Fitting an antibody to an addiction module antidote protein

How does an antibody cover a surface where oily rings lie among charges of both signs? Burying a ring is usually favorable, but a charge stripped of water needs a partner. That is the problem posed by our target, a bacterial addiction module antidote protein.

Target sequence: MAKRTYRQFRDVEEEYFRNHPEEIDAYLDEIFDEYAQDHNSAALLASLRVIAKVKGISNIAEETGLTRQGIQHALSSKGNPRFDNVNSIMNALGYRLVPEKIDSNDQHV

Starting antibody variable domains: VH: QVQLVQSGAEVKKPGASVKVSCKAFGYTFSTKHLHWVRQAPGQGLEWVGWIWVFGGIARYAQKFQGRVTMTRDTSISTAYMELSRLRSDDTAVYYCARDRRGDHVVMDSWGQGTMVTVSS VL: DIQMTQSPSSVSASVGDRVTIACQASQYVDDDLNWYQQRPGKAPQLLIYAATTLQSGVPSRFSGSGSGTDFTLTINSLQPEDFATYYCQQTDDEPLTFGGGTKLEIK

The two are predicted to dock like this:
């Protein structure tokens, strides 16, 4: 069960993205750019869970063959999901995972 | 390294407004939440409210509802707290603090504080 | 509002002593409790979050315990730099209220 303070904000975030679906791609760019810098998987997974709820957990479950509970557990802030599960969920969200090469003088985030 | 740099000290008269800024460095500003906390001289800490940076949606302690506005400008990684209709008991150091976002509220990085003095 | 009661409001102790600071919530807050250290003239610094989890970089002589309504910060073998004011904060429900503080002074 989500903490009461963050549960309220998670509801606000979900409602925002339901009303502003065109901003989801920019948000996903931001959270992955941050993950690339800080390697904070808990924060990344929590953010992906918001988007997954907006797109529909049941729809993602159908597309991936995972249970609804399995998706929510995989995307929990304490989760350590298998790579295959994360990849399947991202594909269901309309994304594919590709590597980006780290350049020695790269100014990537 | 995460750093929050706040605007300088302010001296205001009762009835005026003050706007404190908090510029973020060393992390992706838009993905985190920011809290504002104040401390009157010789007193404890008092939570004022917080803002979800990406959506610009803020929530305030009821005590400040109607007098405080929290905003941000993501293009310059800066958050703002504006407090209006100042009273002498609003004299305090005002801090911004980053919430690193997760299952718990964790205010793990704090600005240096901004002294706001309201003199009668 | 959830009220946070800290005790004692001040304590005098010597280097090497063990100090315990209590914090009580007026209602159940699960493990949503943080501890901060504030040195004079400085911003607060996070010590412990989620009641028991030590923040990165904080010395292991600091520990937190408790859940629900009763929480404790323990400092083992006090060092000169530990003389400061300590605050608890509940983060279960808005407003995210702090305790009144405990000033730890050198004897």
């Amino acid at each position: 069960m989500a903490k009461r303070t963050y549960r309220q904000f998670r509801d606000v975030e979900e409602e925002y993205f339901r009303n502003h679906p065109e901003e989801i791609d920019a948000y996903l760019d931001e959270i992955f750019d941050e993950y690339a810098q800080d390697h904070n998987s808990a924060a990344l997974l929590a953010s992906l869970r918001v988007i997954a709820k907006v797109k529909g957990i049941s729809n993602i479950a159908e597309e991936t063959g995972l249970t609804r509970q399995g998706i929510q557990h995989a995307l929990s802030s304490k989760g350590n999901p298998r790579f295959d599960n994360v990849n399947s969920i991202m594909n269901a969200l309309g994304y594919r995972l590709v590597p980006e090469k780290i350049d020695s003088n790269d100014q990537h985030v | 390294q995460v750093q929050l740099v706040q605007s300088g000290a302010e001296v205001k008269k009762p009835g005026a407004s003050v706007k404190v800024s908090c510029k973020a460095f060393g992390y992706t500003f838009s993905t985190k939440h920011l809290h504002w906390v104040r401390q009157a001289p010789g007193q404890g800490l008092e939570w004022v409210g917080w803002i979800w940076v990406f959506g610009g949606i803020a929530r305030y302690a009821q005590k400040f509802q109607g007098r405080v506005t929290m905003t941000r400008d993501t293009s310059i990684s800066t958050a703002y707290m504006e407090l209006s209709r100042l009273r002498s008991d609003d004299t305090a150091v005002y801090y911004c603090a980053r919430d690193r976002r997760g299952d718990h509220v964790v205010m793990d990085s704090w600005g240096q504080g901004t002294m706001v003095t309201v003199s009668s | 509002d959830i009220q946070m009661t800290q005790s004692p409001s001040s304590v005098s102790a010597s280097v090497g002593d063990r100090v315990t600071i209590a914090c009580q919530a007026s209602q159940y807050v699960d493990d949503d409790l943080n501890w901060y250290q504030q040195r004079p003239g400085k911003a607060p610094q996070l010590l412990i979050y989620a009641a028991t989890t030590l923040q990165s970089g904080v010395p292991s002589r600091f520990s937190g315990s408790g859940s629900g309504t009763d929480f404790t910060l323990t400092i083992n073998s006090l060092q000169p730099e530990d003389f400061a004011t300590y605050y608890c904060q509940q983060t279960d429900d808005e407003p995210l209220t702090f305790g009144g503080g405990t000033k730890l002074e050198i004897k």

Every structure and outcome here is computed, and none has been confirmed by experiment. Antibody residues are marked heavy or light, and all others belong to the target. Numbering runs sequentially along each chain. Each design is made from, and compared with, the best so far, called the template.

Problem. Give me a call on threonine in place of light Glu94: keep, cut, or indifferent?

Solution. Keep; predicted binding improves, and this becomes the template. In the third light loop, glutamate only grazes Gln8 and Phe9. The shorter threonine hydrogen bonds to Gln8, which plausibly explains the gain.

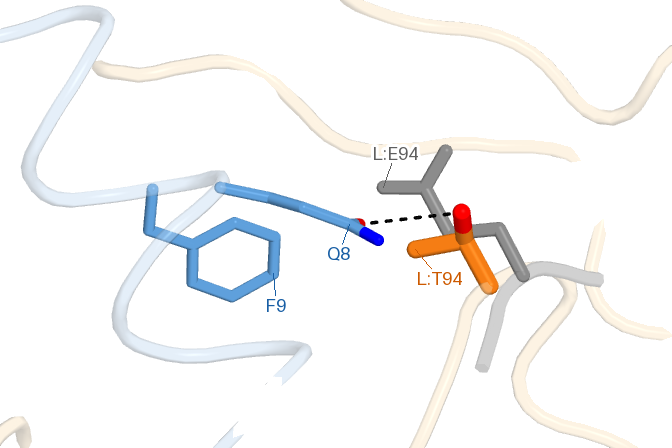
Threonine in place of light Glu94 near Gln8 and Phe9, with the old side chain gray, the new one orange and target residues blue. Only one of the repeated predictions is pictured each time, with dashes for its possible hydrogen bonds; the text counts only contacts that most of the models share.

Problem. With phenylalanine in place of heavy Trp52 and tyrosine in place of light Asp92, how well does the antibody bind?

Solution. Better, the prediction says, and both mutations carry forward. The smaller ring in the second heavy loop keeps Glu13, Tyr16 and Phe17 and adds Val12. Light Tyr92 trades a salt bridge with Arg4 for packing, while light Asp30 switches from Lys3 to Arg4. Either mutation could be responsible.

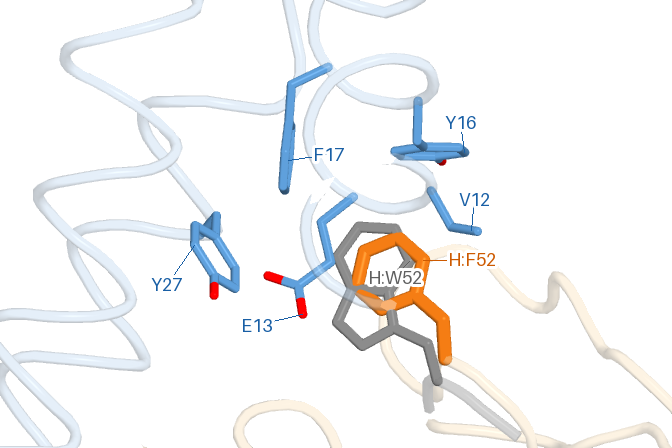
Phenylalanine in place of heavy Trp52, with Val12, Glu13, Tyr16 and Phe17.

Problem. Would alanine in place of heavy Gly55 tighten or loosen the grip?

Solution. Neither is expected, so the template stands. The added methyl rests against Tyr16, but heavy Phe52 loses Val12, perhaps an even exchange.

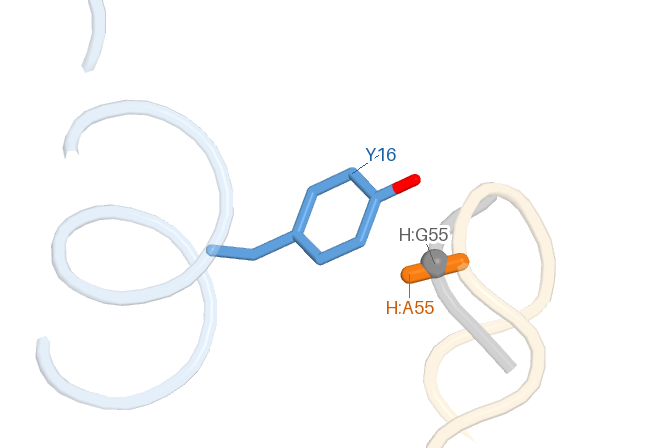
Alanine in place of heavy Gly55, beside Tyr16.

Problem. If we put glycine in place of heavy Ser30, and aspartate in place of both heavy His33 and light Tyr92, does the antibody hold on any differently?

Solution. Yes, it is predicted to hold better, and this becomes the template. In the first heavy loop, Gly30 gives up a hydrogen bond to target Glu30. Heavy Asp33 exchanges a hydrogen bond to Glu13 for a salt bridge with Arg10, despite sitting near Glu13's negative charge. Light Asp92 regains its Arg4 salt bridge and adds hydrogen bonds to the target's backbone. Charge pairing may help, but this design cannot divide the credit.

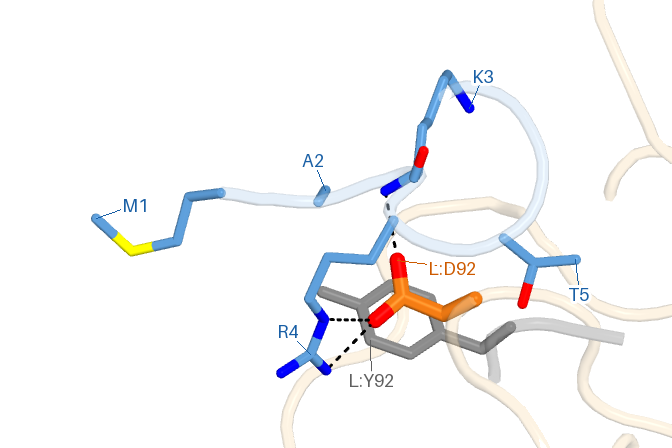
Aspartate in place of light Tyr92, with Met1 through Thr5.

Problem. Keep, cut, or indifferent: phenylalanine in place of heavy Trp50, methionine in place of heavy Arg101 and isoleucine in place of light Tyr28?

Solution. Cut; predicted binding is far worse. From the third heavy loop, arginine pairs with Glu13 and hydrogen bonds to Tyr27 and Ser47. Uncharged methionine does neither, probably a substantial cost. Heavy Phe50 also loses Val12, and light Ile28 loses a glancing contact with Arg4.

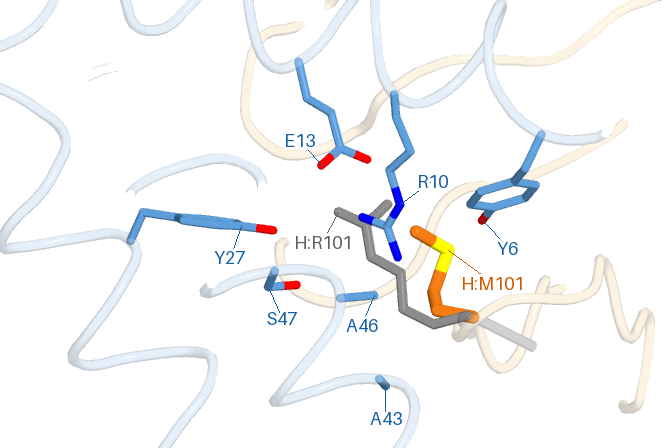
Methionine in place of heavy Arg101, with Arg10, Glu13, Tyr27 and Ser47.

Problem. After putting only phenylalanine in place of heavy Trp50, how well does the antibody bind?

Solution. Less well, as modelled, so tryptophan stays. Its double ring spans Phe9 and Val12, whereas phenylalanine reaches only Phe9. The loss is smaller than in the previous design, suggesting that the accompanying mutations added harm there.

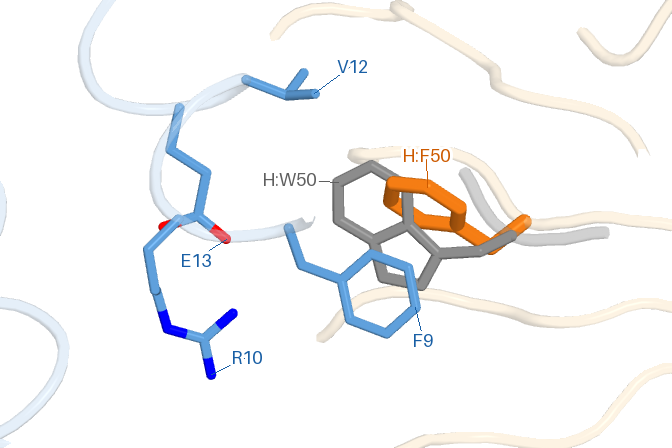
Phenylalanine in place of heavy Trp50, with Phe9 and Val12.

Problem. Would leucine in place of heavy His104, tryptophan in place of heavy Val105 and threonine in place of light Asp92 tighten or loosen the grip?

Solution. Loosen it, by prediction. Heavy Trp105 adds Thr5 to its contacts with Tyr6 and Phe9, but heavy Leu104 loses the hydrogen bond to Lys3, and light Thr92 gives up the bonds along Lys3, Arg4 and Thr5. Extra bulk apparently fails to repay those polar losses.

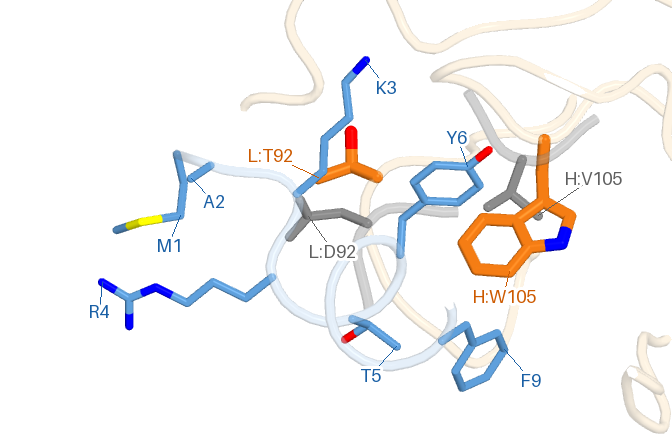
Threonine in place of light Asp92 and tryptophan in place of heavy Val105, with Met1 through Tyr6 and Phe9.

Problem. With histidine in place of both heavy Tyr27 and heavy Phe54, and tyrosine in place of heavy Gly55, does the hold change?

Solution. Yes, the computed hold is far weaker. In the template, heavy Phe54 lies against Tyr16, Phe17 and target Tyr27, while the other two positions hardly meet the target. The new design cannot be placed reliably, so contacts cannot explain the loss.

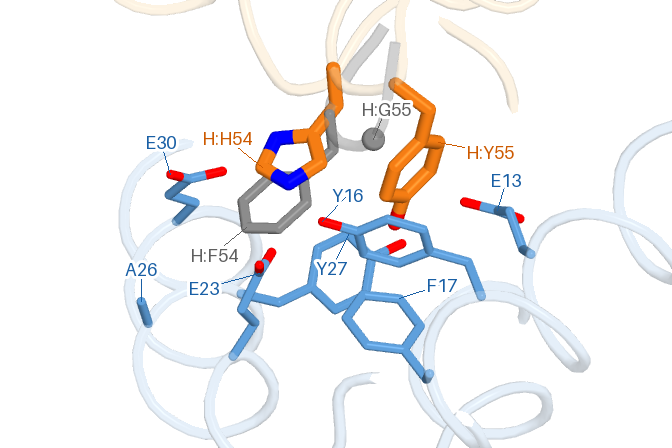
Histidine in place of heavy Phe54 and tyrosine in place of heavy Gly55, with target Tyr16, Phe17 and Tyr27.

Problem. What is your call on glutamate in place of heavy Lys32, leucine in place of heavy Gly55 and aspartate in place of light Thr94?

Solution. Cut; predicted binding worsens sharply. Lysine pairs with Glu34 and Asp38, which glutamate presumably repels. Light Asp94 loses the hydrogen bonds to Thr5 and Gln8, and heavy Leu55 settles against Tyr16. The whole antibody also shifts, so blame is hard to assign.

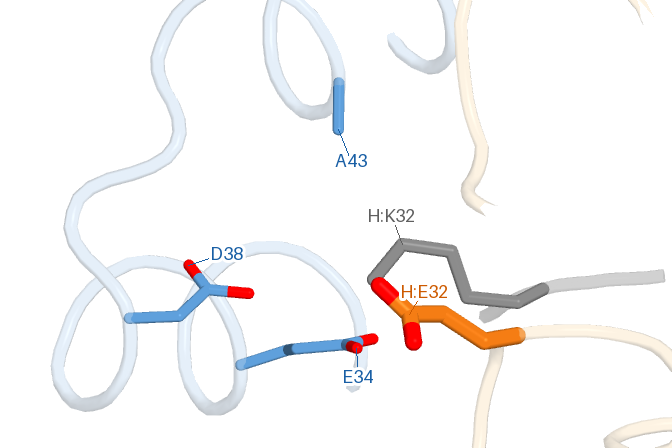
Glutamate in place of heavy Lys32, with Glu34 and Asp38.

Problem. With lysine in place of heavy Phe54, how well does the antibody bind?

Solution. About as well as before, by prediction, and the template stands. Lysine loses the packing with Tyr16, Phe17 and Ala26, but keeps target Tyr27 and forms a salt bridge with Glu30, which seems to compensate.

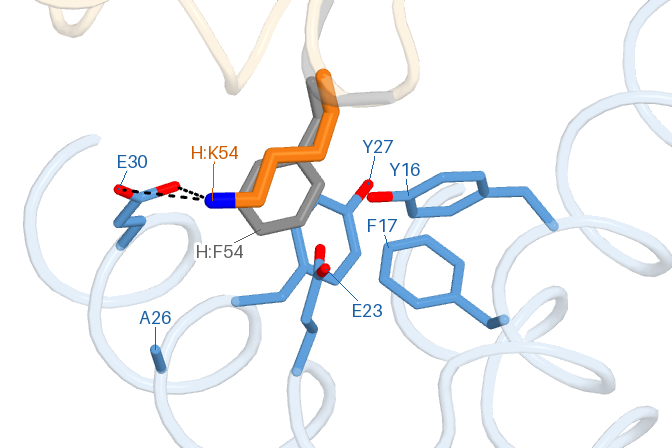
Lysine in place of heavy Phe54, with target Tyr16, Phe17, Tyr27 and Glu30.

Problem. Would arginine in place of both heavy Thr31 and light Tyr28, with leucine in place of light Asp31, tighten or loosen the grip?

Solution. The modelled grip loosens greatly. Heavy Arg31 keeps threonine's packing and adds a hydrogen bond to the Ala43 backbone, but neither new residue in the first light loop finds a lasting partner. Lys3 loses its bonds to light Asp30, light Asp31 and heavy His104, a likely source of the damage.

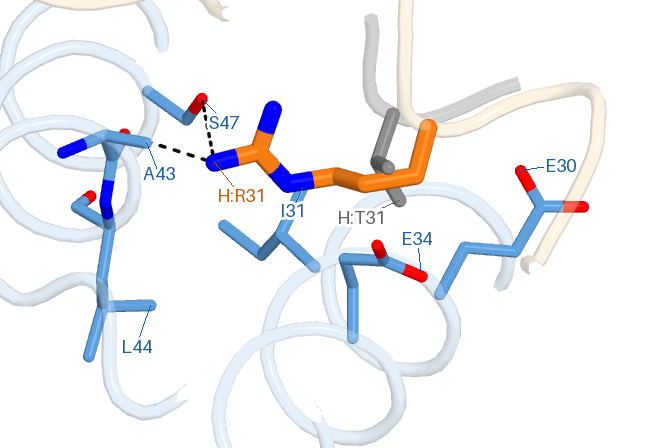
Arginine in place of heavy Thr31, with Glu30, Ile31, Glu34 and Ala43.

Problem. If we put valine in place of heavy Trp50, isoleucine in place of heavy Arg101 and tryptophan in place of heavy His104, does the antibody hold on differently?

Solution. Yes, it is expected to hold far less well. Valine misses Val12, isoleucine lacks arginine's polar bonds, and heavy Trp104 leaves Lys3 for Ser77 and Lys78. The antibody shifts, and new salt bridges elsewhere apparently cannot make up the difference.

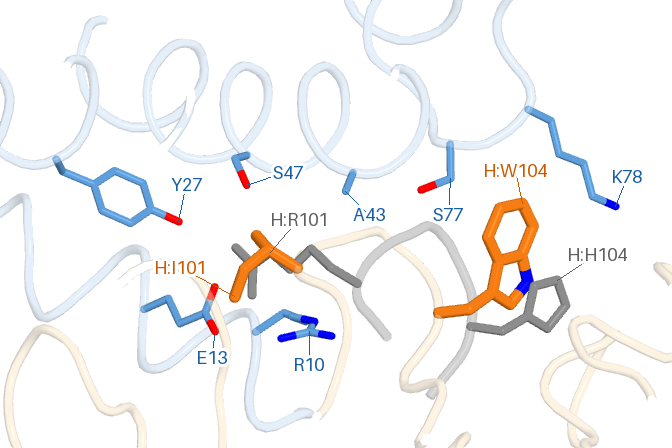
Isoleucine in place of heavy Arg101 and tryptophan in place of heavy His104, with Glu13, Ser47, Ser77 and Lys78.

Problem. Keep, cut, or indifferent: tyrosine in place of light Asp92, on its own?

Solution. Indifferent; predicted binding is flat, and aspartate stays. Tyrosine loses the Arg4 salt bridge but leans on that residue and preserves the backbone bonds to Thr5, which threonine here did not. This suggests that the earlier gains involving light position 92 owe more to the accompanying heavy mutations.

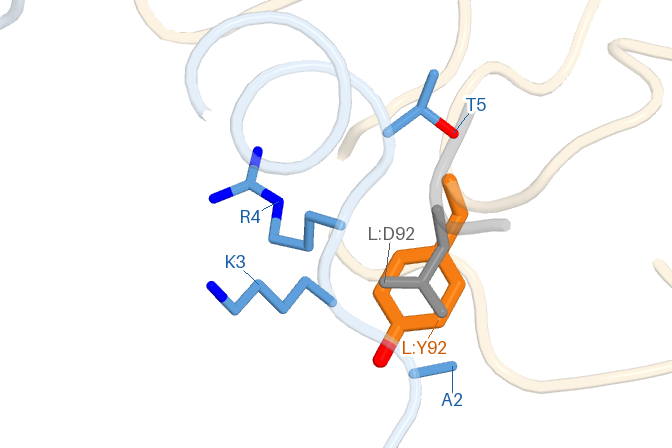
Tyrosine in place of light Asp92, with Ala2 through Thr5.

Problem. After putting threonine in place of heavy Asp33 and valine in place of heavy Gly102, how well does the antibody bind?

Solution. Far less well, as computed. Threonine forfeits the Arg10 salt bridge. Valine reaches Ala42 and Ala43 but loses glycine's backbone hydrogen bond to Tyr6, perhaps because it restricts the loop's shape. Either loss could dominate.

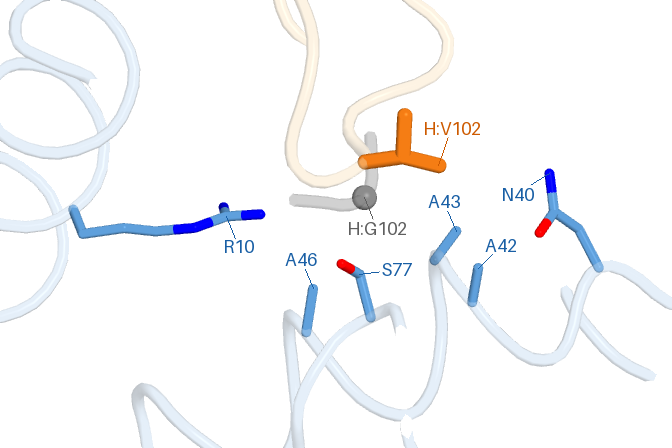
Valine in place of heavy Gly102, with Arg10, Ala42 and Ala43.

Problem. Would tryptophan in place of heavy Arg100 and serine in place of light Asp93 tighten or loosen the grip?

Solution. Neither, the prediction suggests, so the template stands. Both residues at heavy position 100 only skim the target. Light Ser93 loses Arg4 and Gln8 but retains the backbone bond to Thr5, so that aspartate's side chain may be dispensable.

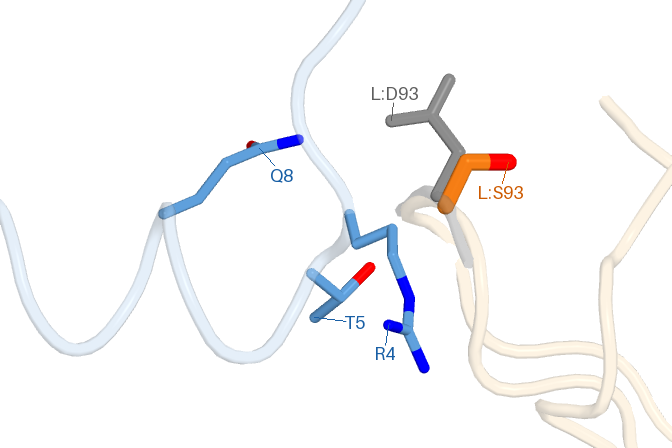
Serine in place of light Asp93, with Arg4, Thr5 and Gln8.

The best design overall is the fourth, predicted to bind far better than the start. It differs from the start in carrying heavy Gly30, heavy Asp33, heavy Phe52 and light Thr94.

Final sequences: VH: QVQLVQSGAEVKKPGASVKVSCKAFGYTFGTKDLHWVRQAPGQGLEWVGWIFVFGGIARYAQKFQGRVTMTRDTSISTAYMELSRLRSDDTAVYYCARDRRGDHVVMDSWGQGTMVTVSS VL: DIQMTQSPSSVSASVGDRVTIACQASQYVDDDLNWYQQRPGKAPQLLIYAATTLQSGVPSRFSGSGSGTDFTLTINSLQPEDFATYYCQQTDDTPLTFGGGTKLEIK

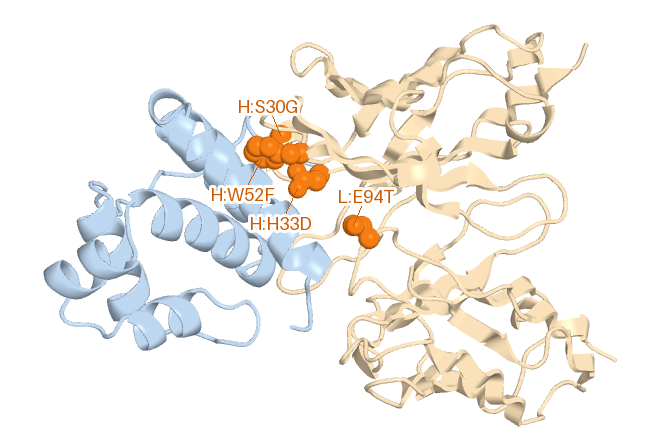
The final complex, with the target pale blue, the antibody pale orange and side chains that differ from the start as orange spheres.

So what does this target want? Along the helical face bearing Phe9, Val12, Tyr16 and Phe17, the predictions favor fitted rings: tryptophan at heavy 50 and, less certainly, phenylalanine at heavy 52. Beside Gln8, they favor a small hydrogen bonding threonine at light 94.

They also favor matched charges, although this evidence comes from combined mutations: heavy Lys32 facing Glu34 and Asp38, heavy Asp33 facing Arg10, heavy Arg101 facing Glu13, and the first light loop's aspartates around Lys3. Heavy Gly102 and the third light loop's backbone bonds to Thr5 look worth preserving, while heavy 54 tolerates lysine and light 92 tolerates tyrosine. The predictions argue against shrinking heavy Trp50, putting an acid at heavy 32, or trading paired polar groups for oily bulk.